Client: Which surface does this minibinder cover? The target is an ECF-subfamily RNA polymerase sigma-70 factor from an unclassified Rhodococcus.

Target sequence: MRSPQHDSLDRLAAAARSGNAASMAGLYLAIRPMVVQRARAELDPAAVESVADAACCAVVNSVPDRSAPDEPLLHLVYSTTSRMIARTGAESRTRLPAGIDVLPEREREVLILRVIVGLDADDTAIALGNTRSQVLLAQYRALRTLGVSRGG

Starting binder, 65 residues: KKKEDEKELAKDAIEIAGELIDFVFEIMKKSGEEVSSEELKKWIENIKELVKEMIEMKKILEEEE

A model of the two together, with the target as the first chain:
């Protein structure tokens, strides 16, 4: 379900554009749970909090100066978090189950956002910069692969 | 024939659920007590939703054939 929480995040982002410290702190606290969950899916526990906080800081500090002020908050949060995860060394990466590890990156990202982060298909599409149809297709392909990987 | 299709769909759903459950339990095991029971419940609910969506998509595709 798309929740009032999604609308609340957009209002927090709008408030944070003023550069007001209280508004920026509010945005930080509001996005941190989803950033932590995204990081948990791919990072060793020892790295999760530091990478998540770096991603939150990067998001919050970029909001006042964004060149694309109409970018959805979820897209900014997810793209920043993914970039921070990609910059971590292999020793900080968690070992993925084989069925997940073999998926193309976009398909794995959709499963992570839908299952671990808990976004619905519409919010997942926003987070990835895709259409809802592209998300549902990637989801279907990923699930088909999972069903086959166990030998069916 | 319809009974065989439903049996195959059920097998697919079980396999998919199993892979997703393995995924969430690997995260939970590595994170230890940092993952709350409420977070685990939410992850399981999300898995159920995805399996439900897969079942609906397969039914749609089979009806168009």
């Amino acid at each position: 379900m798309r929740s009032p929480q999604h609308d609340s995040l957009d209002r927090l982002a709008a408030a944070a554009r003023s550069g007001n410290a209280a508004s920026m702190a509010g945005l930080y606290l509001a996005i941190r749970p989803m950033v932590v969950q995204r990081a948990r899916a791919e990072l060793d526990p020892a790295a999760v909090e530091s990478v998540a906080d770096a991603a939150c800081c990067a998001v919050v500090n970029s909001v006042p100066d964004r060149s694309a002020p109409d970018e959805p908050l979820l897209h900014l949060v997810y793209s920043t978090t993914s970039r921070m995860i990609a910059r971590t060394g292999a020793e900080s990466r968690t070992r993925l189950p084989a069925g997940i590890d073999v998926l193309p990156e976009r398909e794995r990202e959709v499963l992570i956002l839908r299952v671990i982060v808990g976004l619905d298909a519409d919010d997942t599409a926003i987070a990835l910069g895709n259409t809802r149809s592209q998300v549902l297709l990637a989801q279907y392909r990923a699930l088909r692969t999972l069903g086959v990987s166990r030998g069916g | 024939k319809k009974k065989e299709d439903e049996k195959e769909l059920a097998k697919d759903a079980i396999e998919i659920a199993g892979e997703l459950i393995d995924f969430v339990f690997e995260i939970m095991k590595k994170s230890g007590e940092e993952v709350s029971s409420e977070e685990l419940k939410k992850w399981i609910e999300n898995i159920k939703e995805l399996v439900k969506e897969m079942i609906e998509m397969k039914k749609i595709l089979e009806e168009e054939e």

Consultant: It covers a mostly helical surface, where the target's hydrophobic V115, I116, L143 and L146 lie among the arginines R40, R114, R144 and R150. The binder lays two helices across it. Every structure and effect on binding here is computed, not measured.

Client: With that design as the baseline, what do I47T and E49Y do?

Consultant: They give a large predicted loss. In the binder's second helix, I47 rests against target V115, which the smaller, more polar threonine hardly reaches. Position 49 only grazes target R114 either way. Weaker hydrophobic packing is a plausible cause, though binder E15 also loses its salt bridge to target R150.

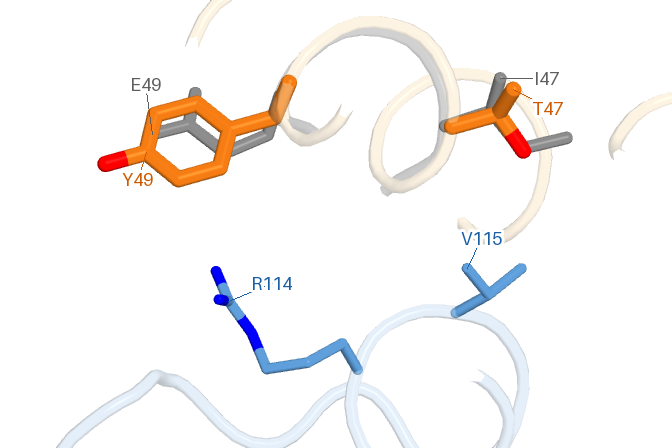
I47T and E49Y near target R114 and V115, with old side chains gray, new ones orange and target residues blue. Only one of the repeated predictions is pictured each time, with dashes for its possible hydrogen bonds; the text follows the consensus of the predictions, so the two can differ.

Client: What about E34Q with W43H?

Consultant: Predicted binding is about the same. Binder loop residue 34 loses its backbone hydrogen bond to target R40, but neighboring E33 gains a salt bridge there. Histidine gives up tryptophan's contacts with target I116 and hydrogen-bonds to the V115 backbone instead. These exchanges may cancel.

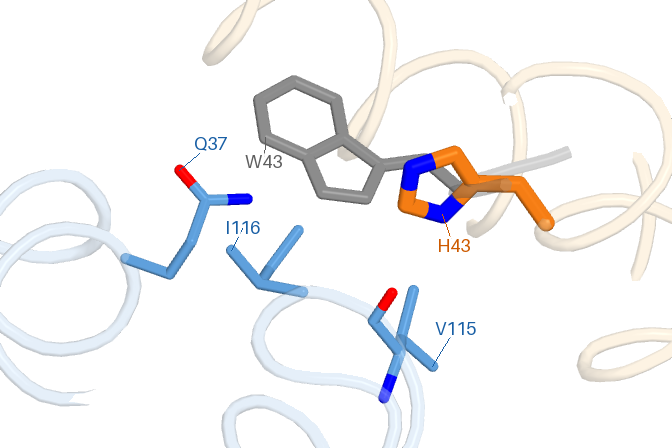
W43H beside target Q37, V115 and I116.

Client: How do E15R and L20E fare?

Consultant: This mutant is a far poorer predicted binder. Arginine removes binder E15's salt bridge to target R150. Glutamate at 20 still meets target L146, but places a charge against a hydrophobic side chain. Either first-helix mutation could be responsible.

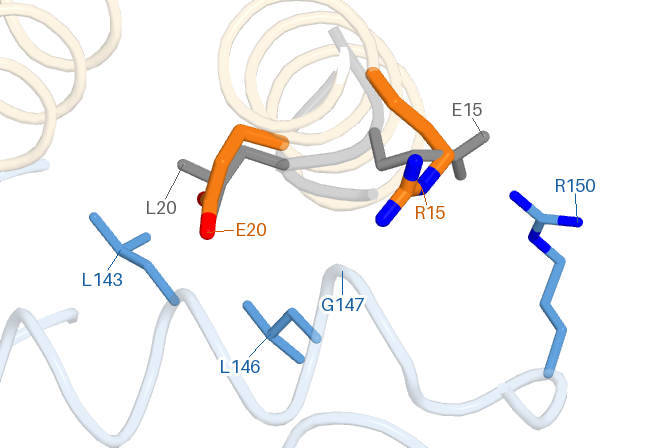
E15R and L20E near target L146, G147 and R150, with the old binder laid onto the new pose.

Client: And E53Y with L61N?

Consultant: There is little predicted change. Binder E53 loses a salt bridge to target R114 and a hydrogen bond to Q139. Tyrosine seems to compensate, lying against target Q139, Y140 and L143 and hydrogen-bonding to the L136 backbone. Asparagine at 61 replaces packing against target Y140 with a hydrogen bond.

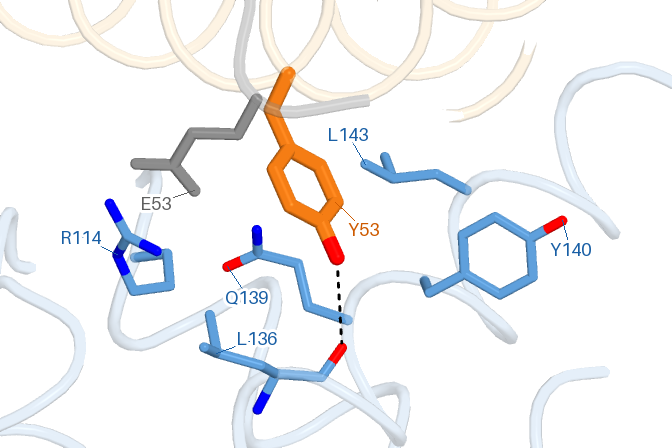
E53Y among target R114, L136, Q139, Y140 and L143.

Client: What happens with L20I and K58I?

Consultant: The mutant is predicted to bind far worse, and the contacts do not readily explain it. Binder I20 reaches target V115 as well as L146, and I58 sits closer against target Y140, although binder F23 loses target I116. Isoleucine branches nearer the backbone than leucine and might fit poorly, but neither mutation is isolated.

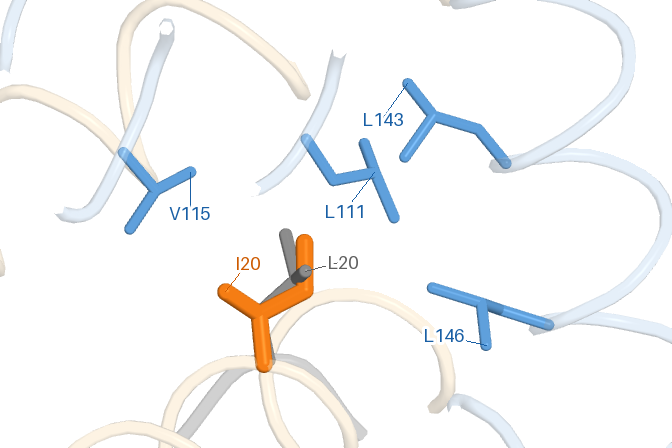
L20I beside target V115, L143 and L146.

Client: What of L20T with I47L?

Consultant: That is another large predicted loss. Threonine at 20 only brushes target V115, L143 and L146, while leucine at 47 loses the hold isoleucine has on target V115. Both mutations thin the hydrophobic contact, which probably matters. The starting design remains the baseline.

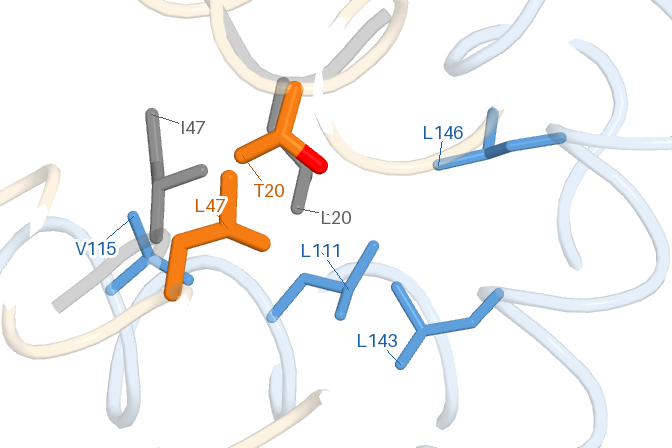
L20T and I47L near target V115, L143 and L146.

Client: How about F23Y and K58H?

Consultant: This is a better predicted binder, and it becomes the baseline. Tyrosine keeps a ring against target P97 and I100, trades I112 and I116 for L96, and adds a hydrogen bond to the A41 backbone. Where lysine only skims target Y140, histidine nestles against it and hydrogen-bonds to both Y140 and R144. Rings with polar groups seem to suit these sites, though the credit cannot be divided.

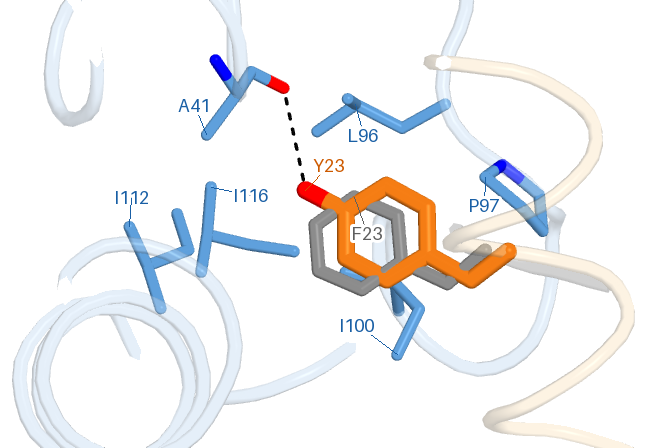
F23Y among target A41, L96, P97 and I100.

Client: From that baseline, what do L20D and E34R do?

Consultant: Predicted binding is far worse, and the binder shifts position. Aspartate at 20 pairs with target R150 in place of leucine's contact with L146, and binder I16 loses target L143, L146 and G147. Arginine at 34 forfeits a salt bridge and backbone hydrogen bond to target R40. The new charge pair apparently cannot repay these losses.

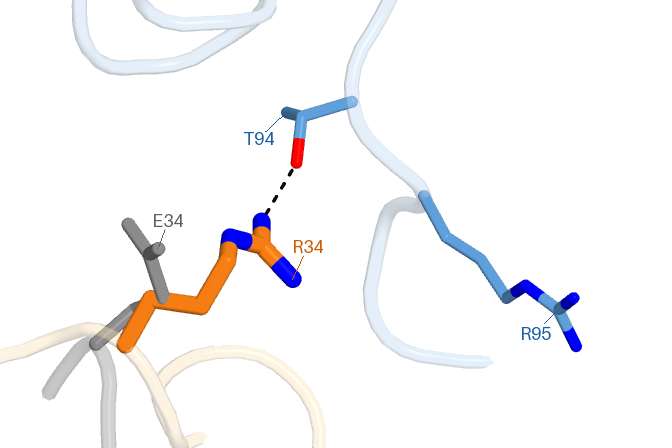
E34R near target T94 and R95, with the old binder laid onto the new pose.

Client: And D12E with Y23H?

Consultant: This mutant is predicted to bind worse. The longer glutamate gains a salt bridge to target R144. Histidine at 23 keeps target P97 and I100 but loses L96 and the hydrogen bond to A41, so the smaller ring may cost more than the salt bridge adds.

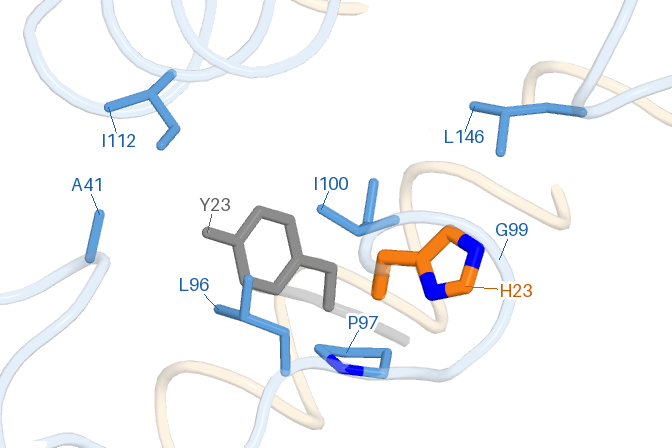
Y23H beside target A41, L96, P97 and I100.

Client: What comes of N46I and L50V?

Consultant: They bring a predicted gain, and both join the baseline. Valine keeps leucine's contacts with target R114 and Q139, adding L143 and a backbone hydrogen bond to Q139. Isoleucine at 46 loses asparagine's hydrogen bond to the target V115 backbone and makes only glancing contact. Binder L20 now also reaches target V115 and L143, while binder Y23 loses its bond to target A41. Closer hydrophobic seating may outweigh the lost bonds.

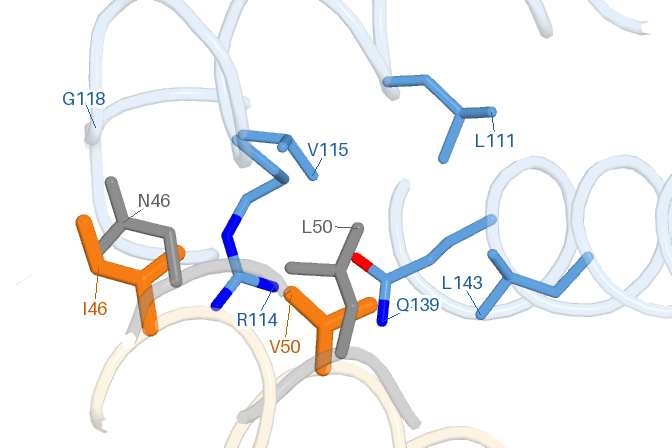
L50V and N46I near target R114, V115, Q139 and L143.

Client: What do K2S and K30R do on that background?

Consultant: Predicted binding holds level. Binder position 2 has no lasting target contact in either form. Arginine keeps lysine's hydrogen bonds to target T94 and the R95 backbone, and reaches P45 without evident benefit.

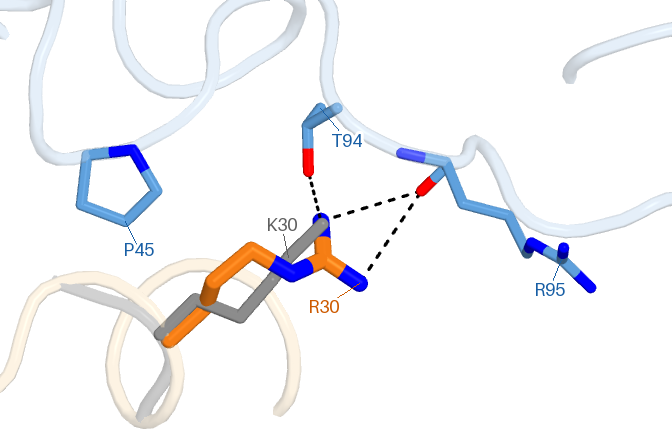
K30R beside target P45, T94 and R95.

Client: And K2S with W43Y?

Consultant: The mutant is predicted to bind about as well as the baseline. Serine stays off the interface, and position 43 moves its hydrogen bond from the target's V115 backbone to Q37. Together with the histidine mutant, this suggests that several hydrogen-bonding rings serve here.

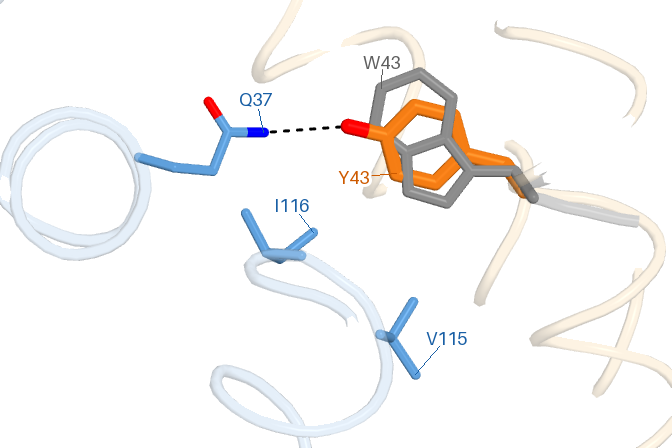
W43Y near target Q37, V115 and I116.

Client: How do I16R and E49I compare?

Consultant: They give neither a predicted gain nor a loss. Arginine retains isoleucine's contacts with target L143 and G147, perhaps through the hydrocarbon part of its side chain. Binder position 49 stays at the fringe of target R114.

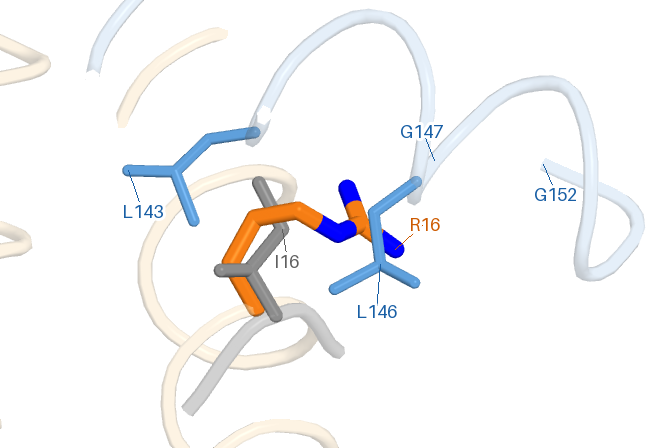
I16R beside target L143, L146 and G147.

Client: What about E53L with M57K?

Consultant: The predicted loss is large, and the mutant cannot be placed reliably on the target, so its contacts are unknown. In the baseline, E53 bonds to target R114 and Q139, while M57 lies against target L136, L137 and Y140. Leucine cannot make those polar bonds, and lysine brings charge to a hydrophobic patch. Since tyrosine is tolerated at 53, losing the salt bridge is probably not the whole explanation.

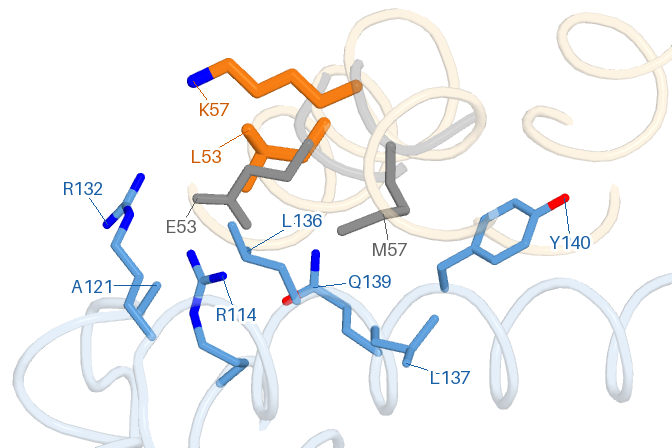
E53L and M57K with target R114, L136, L137, Q139 and Y140.

Client: And E26F with M57L?

Consultant: Predicted binding is essentially unchanged. Phenylalanine leans against target R95 and P97, where glutamate scarcely meets P97. Leucine at 57 keeps target L137 and Y140 but loses L136, suggesting that another hydrophobic residue can stand in for methionine.

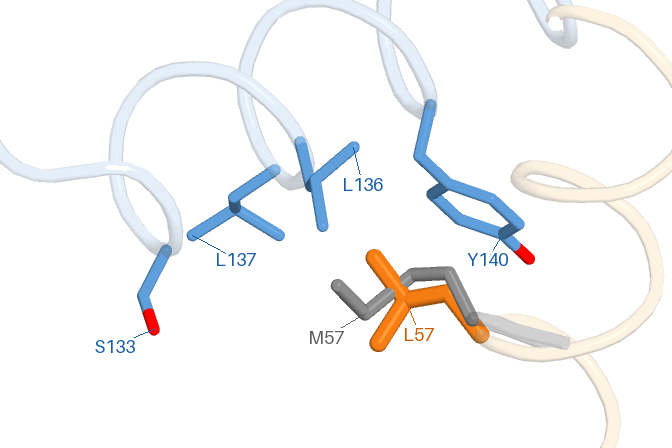
M57L beside target L136, L137 and Y140.

Client: What follows from M28L and S31N?

Consultant: The result is a comparable predicted binder. Position 28 only brushes target Q37 and R40 either way. Asparagine at 31 loses serine's hydrogen bond to target R40 but stays against it and reaches P45, which may be an even trade.

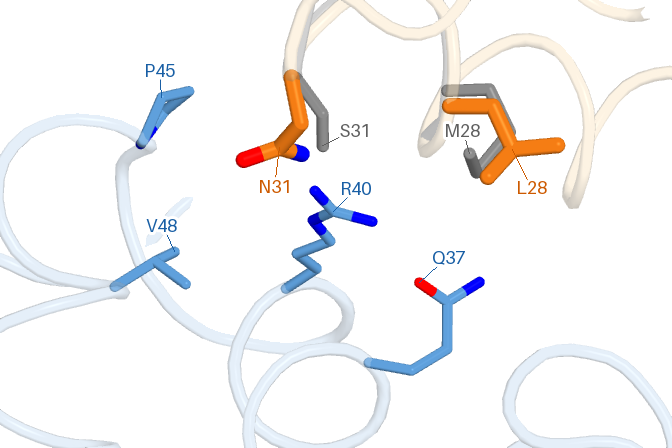
S31N and M28L near target Q37, R40 and P45.

Client: How about E19Y and I46Q?

Consultant: Predicted binding hardly moves, so the baseline stands. Tyrosine gives up the salt bridge to target R150, keeps L146, and gains I100 and a hydrogen bond to the G99 backbone. Glutamine at 46 bonds to the backbone of target R114 and L119, while binder W43 loses its bond to target V115. New hydrogen bonds need not add up to a gain.

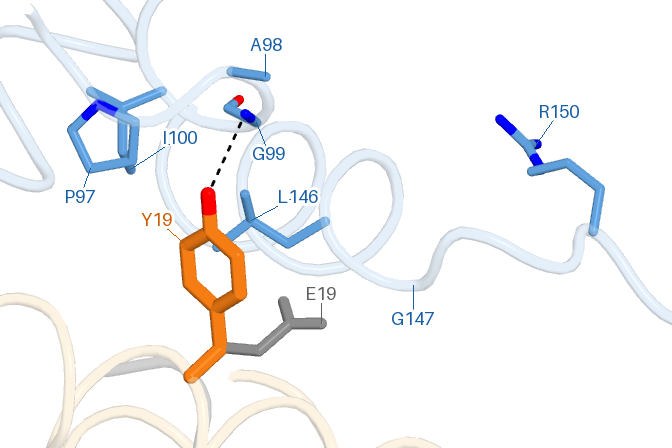
E19Y among target G99, I100, L146 and R150.

Client: Which design is best overall?

Consultant: The one carrying F23Y, N46I, L50V and K58H. It is predicted to bind better than the start, and its interface is modelled with confidence.

Final sequence: KKKEDEKELAKDAIEIAGELIDYVFEIMKKSGEEVSSEELKKWIEIIKEVVKEMIEMHKILEEEE

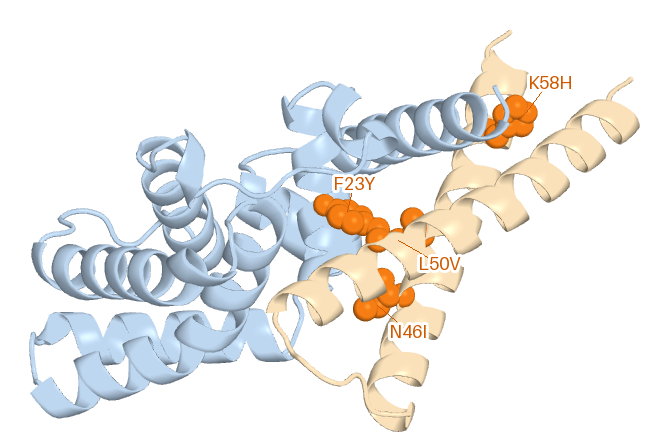
The final complex, with the target pale blue, the binder pale orange and side chains that differ from the start as orange spheres.

Client: So what does this target want from a binder?

Consultant: The predictions favor a hydrophobic center with polar contacts around it. On the binder's first helix, that means leucine at 20 against target V115, L143 and L146, and a large aromatic ring at 23 against target P97 and I100.

On the second helix, they favor valine at 50 paired with isoleucine at 46, and methionine or leucine at 57 by target L137 and Y140. Binder M54 and H58 engage target Y140 and R144, the histidine being favored together with tyrosine at 23. Position 53 accepts glutamate or tyrosine, each able to hydrogen-bond near target Q139. Binder positions 16, 19, 26, 30, 31 and 43 show room for variation.

The predictions argue most against replacing binder L20, since every such mutant fares far worse. They also disfavor replacing I47, putting histidine at 23, and combining E53L with M57K. All these mutations come in pairs, so each preference at a single position remains an inference.